The target was a DUF433 domain-containing protein from Nostocales: MTFSDKLIKMPINWREHVVSSSDILRGKPRIQGTRIPVSLILGYLATGKTHDQILQEFPDLQQDQILACLDYARDLANFETVAS

The starting nanobody, numbered sequentially along its chain, was: EVQLVESGGGLVQAGGSLRLSCAASGFTVSDYDMGWYRQAPGKQRVVVASIIGEDEINYANSVKGRFTISRDNAKNTVYLQMNSLKPEDTAVYYCARSEFEGDRLYYSWGQGTQVTVSS

Folding the sequences together gives this model.
């Protein structure tokens, strides 16, 4: 990847890729346009699957959506519990 | 027996249109998530358009505004209307039914139909 390629890529924002709706998966976060929950993809990554292996398993997905699952998890990890 | 039979592919000039059909048997298309996928030589099969649930329709960014997926429940058939075709749309197009069994996502694939877009 060249320096120009890095500068062209926009940061992944999970909000553009992950949705919740009460009529699908009872509101669990899922990748937009699919029934694939974010938790399933994070589970695959946690077992050491590569992005290419995940894309082969899930033709409905593109690289940016895998990255969106990671951005979702990053955002949750930054969550601060209000003490009162 | 679940069967999906694609038709409507062929050779078309850039800027042209094709309509693909996916005739389903052995199940009711409205009961399942249905989609169109494509595979160019040497590349992975990827989604083009899908219908999940009753009314959630999604498109790959590369085809949005040019392709339309639709479903005719009376004919148990799913369609892909492809307009403003480009050489980069050249691929084998597959229709598929998808469903979860437990934690595993299963696809039932059709045989595919070739679409070739010449410049």
């Amino acid at each position: 990847m060249t320096f120009s390629d890095k500068l062209i890529k926009m940061p992944i924002n999970w909000r553009e890729h992950v949705v919740s709706s009460s009529d699908i998966l009872r509101g669990k976060p899922r990748i937009q346009g699919t029934r694939i929950p974010v938790s399933l993809i994070l589970g695959y990554l946690a077992t050491g699957k590569t992005h290419d292996q995940i894309l082969q398993e899930f033709p409905d997905l593109q690289q940016d959506q895998i990255l969106a699952c990671l951005d979702y998890a990053r955002d949750l990890a930054n969550f601060e519990t209000v003490a009162s | 027996e679940v069967q999906l039979v694609e038709s409507g592919g062929g050779l078309v000039q850039a800027g042209g249109s094709l309509r693909l059909s996916c005739a389903a048997s052995g199940f009711t298309v409205s009961d399942y998530d249905m989609g169109w996928y494509r595979q160019a030589p040497g590349k992975q099969r990827v989604v083009v358009a899908s219908i999940i649930g009753e009314d959630e329709i999604n498109y790959a960014n590369s085809v949005k505004g040019r392709f339309t997926i639709s479903r005719d429940n009376a004919k148990n058939t799913v369609y892909l209307q492809m307009n403003s075709l480009k050489p980069e749309d050249t691929a084998v197009y597959y229709c598929a039914r998808s469903e979860f069994e437990g934690d595993r996502l299963y696809y039932s694939w059709g045989q595919g139909t070739q679409v070739t877009v010449s410049s």

Every structure and binding effect here came from computation rather than measurement.

## Round 1: D103M and Y107K

The D103M/Y107K variant's predicted grip on the target was looser than the starting design's. In the binder's CDR3 loop, Tyr107 had rested against target Pro59 and Asp60, hydrogen bonding to the latter. Lysine kept the proline contact and formed a salt bridge with Asp60, while Met103 settled against target Leu40. But binder Phe100 lost Leu40, and binder Leu105 lost target Ile36, so the new contacts may have come at their neighbours' expense.

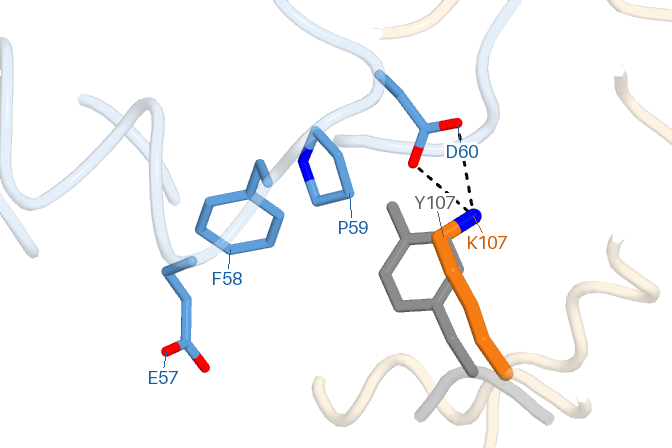
Y107K is shown with the old side chain in gray, the new one in orange, and target Glu57, Phe58, Pro59 and Asp60 in blue. These views use one predicted model apiece and draw its polar contacts as dashes; only those that persist from model to model count as bonds in the text.

## Round 2: G53D and Y107T

Following G53D and Y107T, the modelled complex was far less stable than with the current lead, still the starting design. Gly53, in CDR2, had only grazed target Arg35, and threonine lacks the ring and reach that Tyr107 had offered target Pro59 and Asp60. No reliable arrangement of the complex emerged, so we could not trace the damage to either substitution.

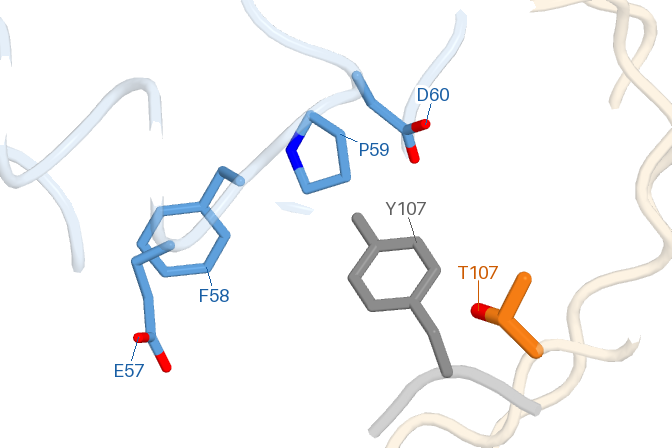
Y107T is shown with target Glu57 through Asp60.

## Round 3: E56T and N58Q

Introduced into CDR2, E56T and N58Q were a predicted setback for binding. Binder Glu56 had formed a salt bridge with target Arg30 and a hydrogen bond to the backbone of target Gly33. Threonine, shorter and uncharged, kept neither. Gln58 lay against Gly33 just as Asn58 had, making position 56 the likelier cause.

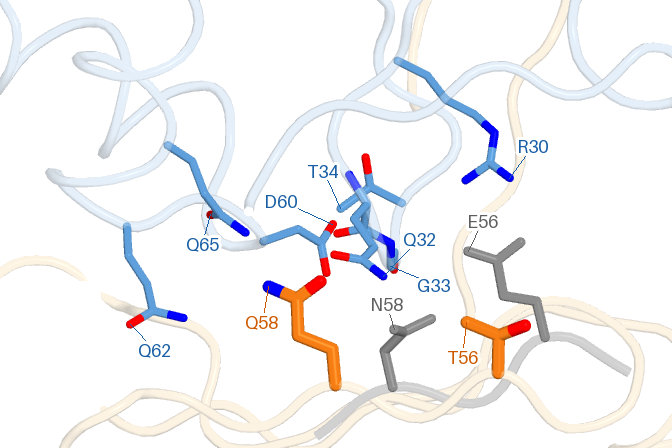
E56T and N58Q appear with target residues including Arg30, Gln32 and Gly33.

## Round 4: N58L

Against the target, N58L made for an essentially unchanged binder in the predictions. Leucine, like asparagine, leaned on target Gly33. Hydrogen bonds appeared from binder Ile57 to target Gln32 and from binder Asn61 to target Gln62 and Asp64, while binder Trp109 left target Pro59. The exchange brought no clear gain, and the substitution was not kept.

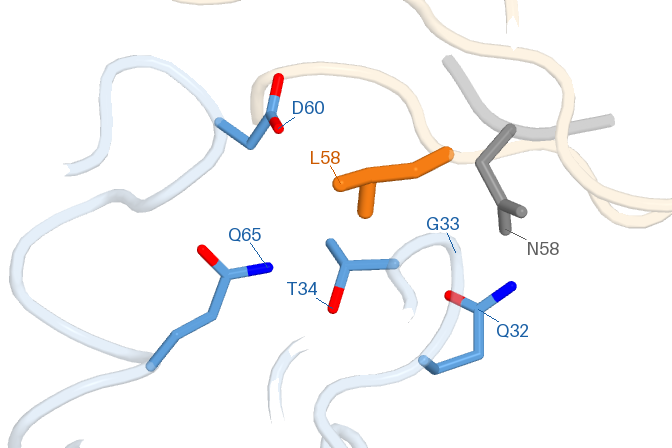
N58L is shown with target residues including Gln32, Gly33 and Thr34.

## Round 5: D33Q and E56Q

Predicted binding by the D33Q/E56Q variant trailed far behind that of the current lead. Consider the charges: Asp33 in CDR1 had paired with target Arg35, and Glu56 in CDR2 with target Arg30. Glutamine can hydrogen bond but offers arginine no opposite charge. That plausibly explained the loss, although the variant could not be placed reliably on the target.

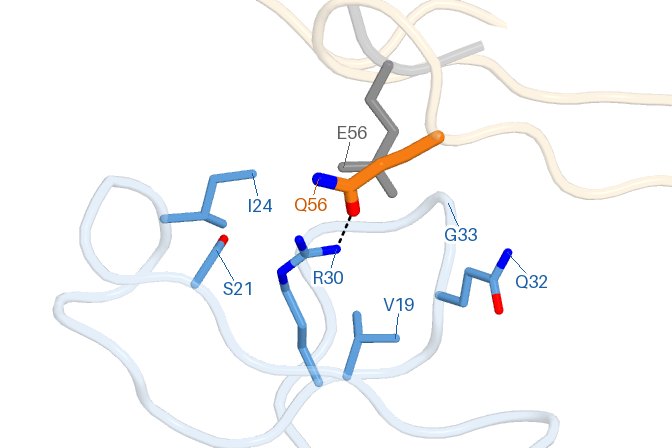
E56Q appears with target residues including Ile24, Arg30 and Gly33.

## Round 6: D33N

With D33N alone, the computed grip was looser than the current lead's. Asparagine is nearly the same shape as aspartate, yet it lost the salt bridge and only brushed target Arg35. Binder Ser50 and Glu56 also lost their hydrogen bonds to the backbone of target Gly33, though binder Asn58 gained one and Ile52 reached Arg35. This suggested that the charge at binder position 33 mattered in itself.

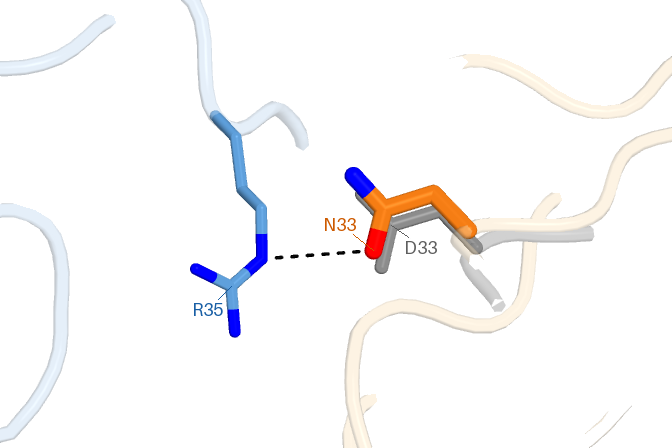
D33N is shown beside target Arg35.

## Round 7: N58R and F100N

After N58R and F100N, the complex was predicted to be less stable. In CDR3, Phe100 had covered target Arg35, Ile36 and Leu40. Asparagine stayed against Arg35 and bonded to its backbone, but abandoned the hydrophobic residues. Binder Arg58 added hydrogen bonds to target Gln65 and the Asp60 backbone, and binder Asp103 paired with target Lys28. These polar gains apparently could not replace the ring.

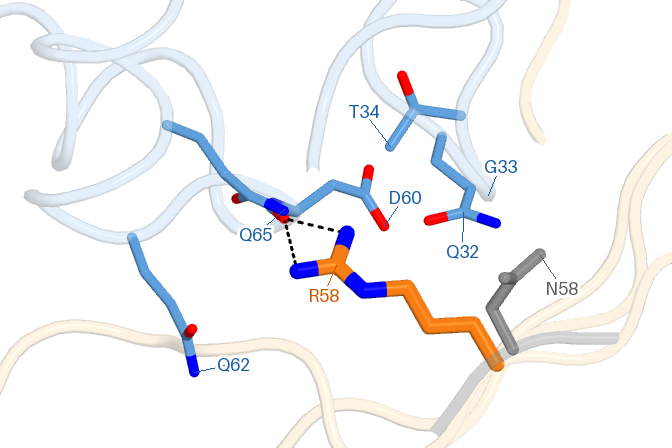
N58R appears with target residues including Gly33, Asp60 and Gln65.

## Round 8: Y107R

On its own, Y107R was a setback for modelled binding. Arginine formed a salt bridge with target Asp60 but gave up tyrosine's close fit against Pro59 and Asp60. Binder Phe100 gained target Pro37, while binder Leu105 lost target Ile36 and binder Glu56 lost its hydrogen bond to target Gly33. Position 107 seemed better served by a hydrogen-bonding ring than by a complementary charge.

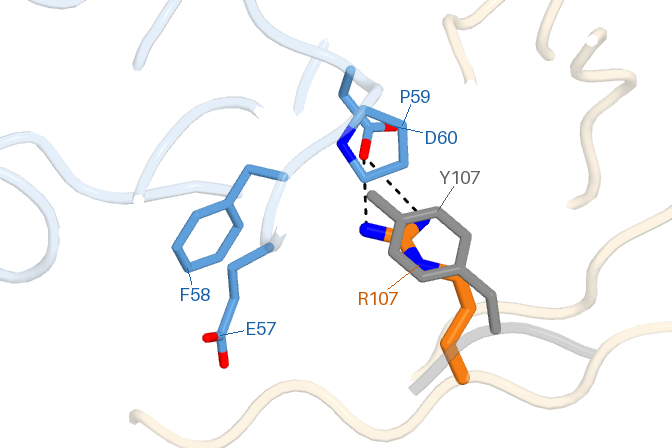
Y107R is shown with target Glu57 through Asp60.

## Round 9: F100I and D103F

Together, F100I and D103F made for a worse predicted binder. Isoleucine retained target Arg35 but missed Ile36 and Leu40, and the new phenylalanine at binder position 103 found no lasting partner. Hydrophobicity alone was probably insufficient at position 100, where a larger side chain had spanned the patch.

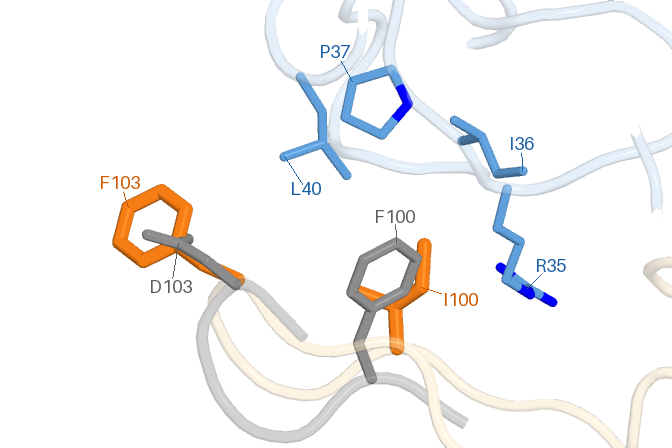
F100I and D103F appear with target Arg35, Ile36, Pro37 and Leu40.

## Round 10: N58S and R104K

Computed binding by the N58S/R104K variant surpassed that of the current lead. Where binder Asn58 had rested on target Gly33, serine only skimmed Gln32 and Gly33. In CDR3, neither arginine nor lysine at position 104 held a steady contact, although neighbouring Asp103 now lay against target Leu40. The contacts did not really explain the gain. Both substitutions were carried forward.

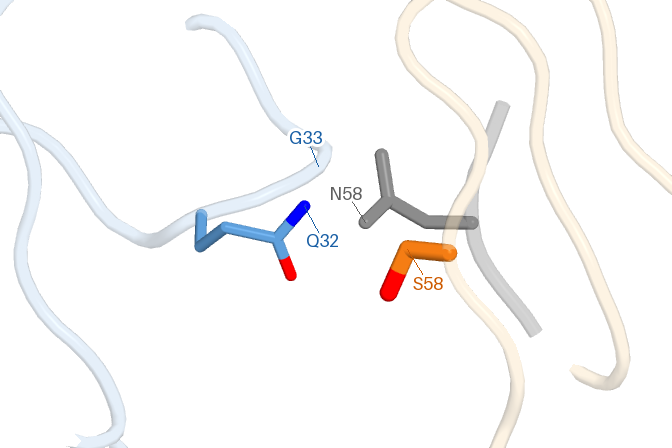
N58S is shown with target Gln32 and Gly33.

## Round 11: I52Q

The I52Q variant's predicted grip was far looser than that of the new lead. In CDR2, Ile52 had fitted against target Gly33 and Thr34. Glutamine hydrogen bonded to their backbones but stayed snug only against Thr34. Binder Glu56 lost its hold on Gly33, and binder Asp103 left target Leu40. A nonpolar fit seemed worth more here, perhaps because a polar group must shed water to enter an interface.

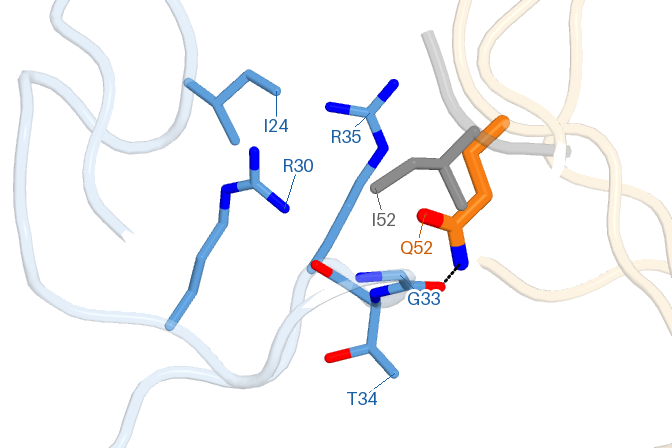
I52Q appears with target residues including Ile24, Gly33 and Thr34.

## Round 12: E54K and D103G

Following E54K and D103G, the modelled complex was more stable, and both joined the current lead. Position 54, in CDR2, had no persistent contact before or after, and glycine at 103 largely withdrew from target Leu40. Binder Phe100 traded target Ile36 for Leu25, while binder Ile57 and Asn61 gained hydrogen bonds to target Gln32 and Asp64, respectively. Recall, though, that those bonds had appeared with N58L without a net benefit. Greater loop freedom or reduced negative charge may have helped, but neither substitution was tested alone.

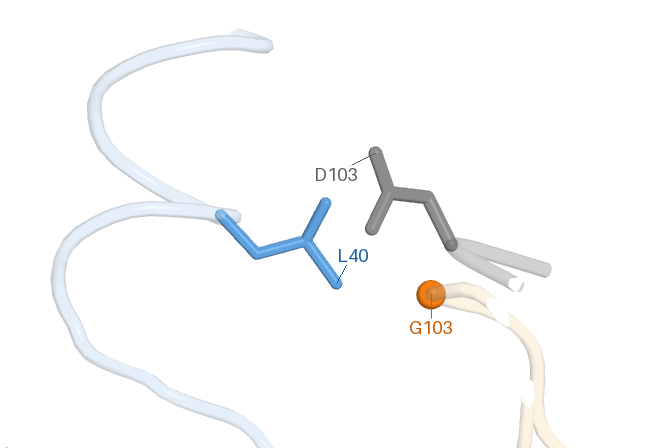
D103G is shown beside target Leu40.

## Round 13: D33T and I52M

Introduced into this binder, D33T and I52M set predicted binding back. Methionine preserved isoleucine's contacts with target Gly33 and Thr34, whereas threonine lost the salt bridge and scarcely reached target Arg35. Given what we saw with D33N, the missing charge was the likelier explanation.

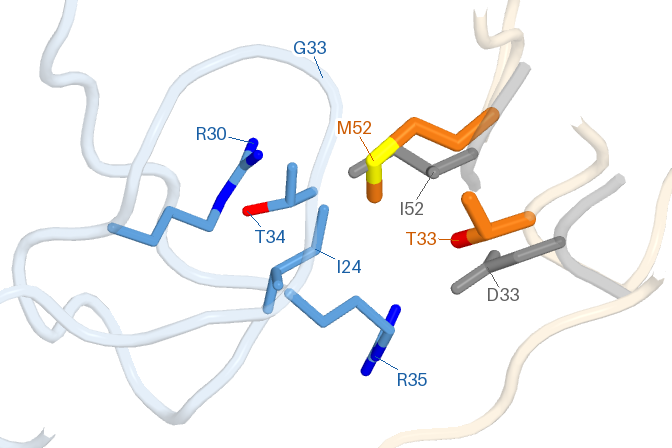
D33T and I52M appear with target residues including Gly33, Thr34 and Arg35.

## Round 14: L105N

Against the target, L105N made for a better predicted binder and was kept. In CDR3, Leu105 had nestled against target Ile36 and Phe58. Asparagine instead hydrogen bonded to target Asp60, whose carboxylate is a natural partner for an amide donor. Binder Phe100 returned from target Leu25 to Ile36, and binder Tyr37 lost target Pro59. The new bond may have paid off because Phe100 covered some of what leucine vacated.

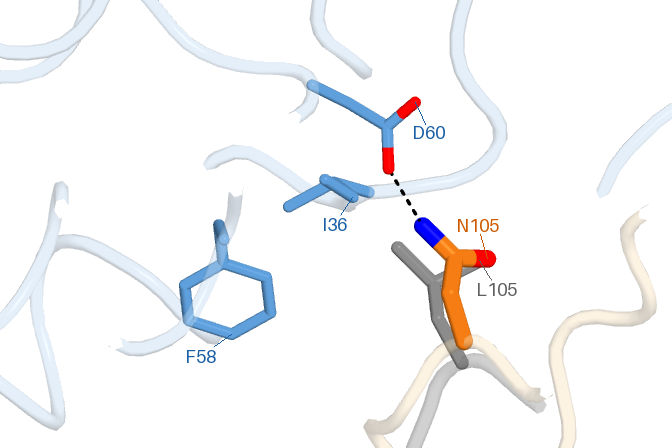
L105N is shown with target Ile36, Phe58 and Asp60.

## Round 15: S58R and G103A

Modelled binding by the S58R/G103A variant trailed that of the current lead. Arginine pressed on target Gly33, which serine had only skimmed, while alanine lost glycine's faint contact with target Leu40 and Phe58. Binder Tyr37, Phe100 and Tyr106 gained nonpolar contacts, but binder Ile57 and Asn61 lost their hydrogen bonds to target Gln32, Gln62 and Asp64. Either larger residue might have shifted how the nanobody sat.

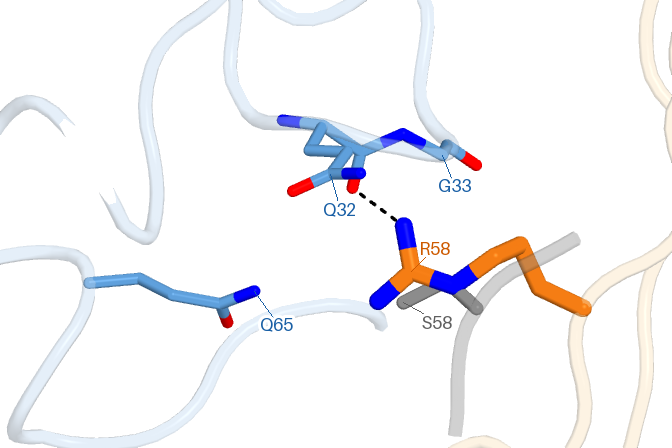
S58R appears with target Gln32, Gly33 and Gln65.

## Round 16: S50N and Y107N

With S50N and Y107N, the computed grip was far looser. In CDR2, Asn50 failed to keep serine's hydrogen bond to the backbone of target Gly33. In CDR3, Asn107 lost tyrosine's hold on target Pro59 and Asp60. Although binder Tyr37 regained Pro59, weakening separate parts of the interface at once probably accounted for the large drop.

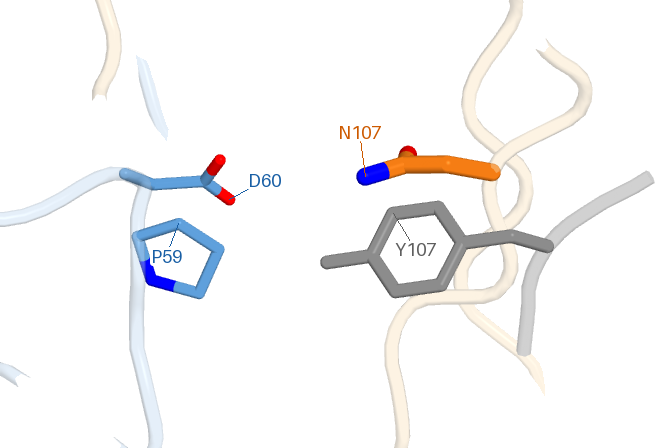
Y107N is shown with target Pro59 and Asp60.

## Round 17: I52V and Y107H

Following I52V and Y107H, the complex was predicted to be about equally stable, so the current lead stood. Valine kept isoleucine's fit against target Gly33 and Thr34. Histidine, like tyrosine, rested on target Pro59 and hydrogen bonded to Asp60. Each replacement apparently preserved the chemistry that mattered.

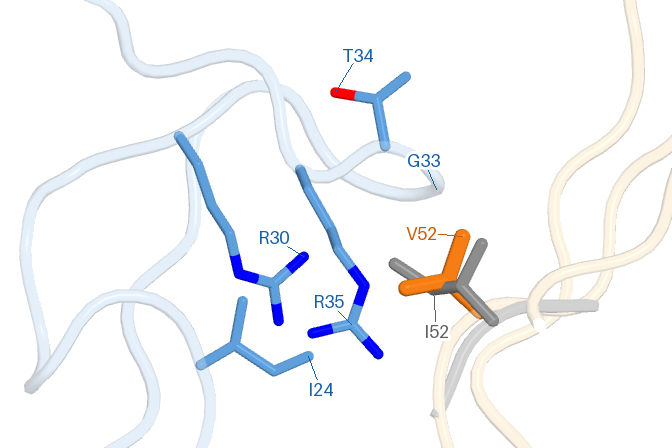
I52V appears with target residues including Ile24, Gly33 and Thr34.

## The final design

The best design carried E54K, N58S, D103G, R104K and L105N: EVQLVESGGGLVQAGGSLRLSCAASGFTVSDYDMGWYRQAPGKQRVVVASIIGKDEISYANSVKGRFTISRDNAKNTVYLQMNSLKPEDTAVYYCARSEFEGGKNYYSWGQGTQVTVSS

It was predicted to bind far better than the start, with a confidently modelled interface. In that model, binder Lys104 formed a salt bridge with target Glu57, which had not been evident when the lysine first arrived.

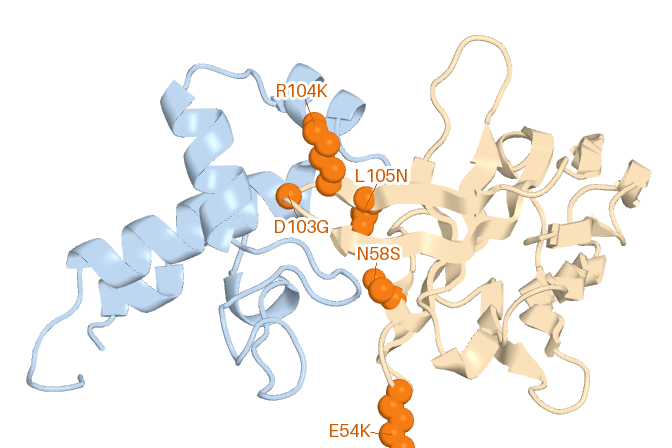
The whole final complex is shown with the target in pale blue, the binder in pale orange, and side chains that differ from the start as orange spheres.

So what did this target want? The predictions favored acidic side chains at binder positions 33 and 56, facing target Arg35 and Arg30. Along target Gly33 and Thr34, they favored a small hydrogen-bonding serine at 50 and a nonpolar residue such as isoleucine or valine at 52. Phenylalanine at 100 suited the patch formed by target Arg35, Ile36, Pro37 and Leu40.

Around target Pro59 and Asp60, the binder's framework contributed Val47, bonded backbone to backbone with the proline, and Tyr37, bonded to the aspartate. There the predictions favored neutral hydrogen-bond donors: asparagine at 105 and a tyrosine or histidine ring at 107. Small residues at 58 and 103 and lysines at 54 and 104 accompanied gains, though only in paired substitutions.

The changes to avoid, by these predictions, were neutralizing the acids at 33 and 56, putting a polar amide at 52, and giving up the rings at 100 or 107, even in exchange for a new hydrogen bond or salt bridge.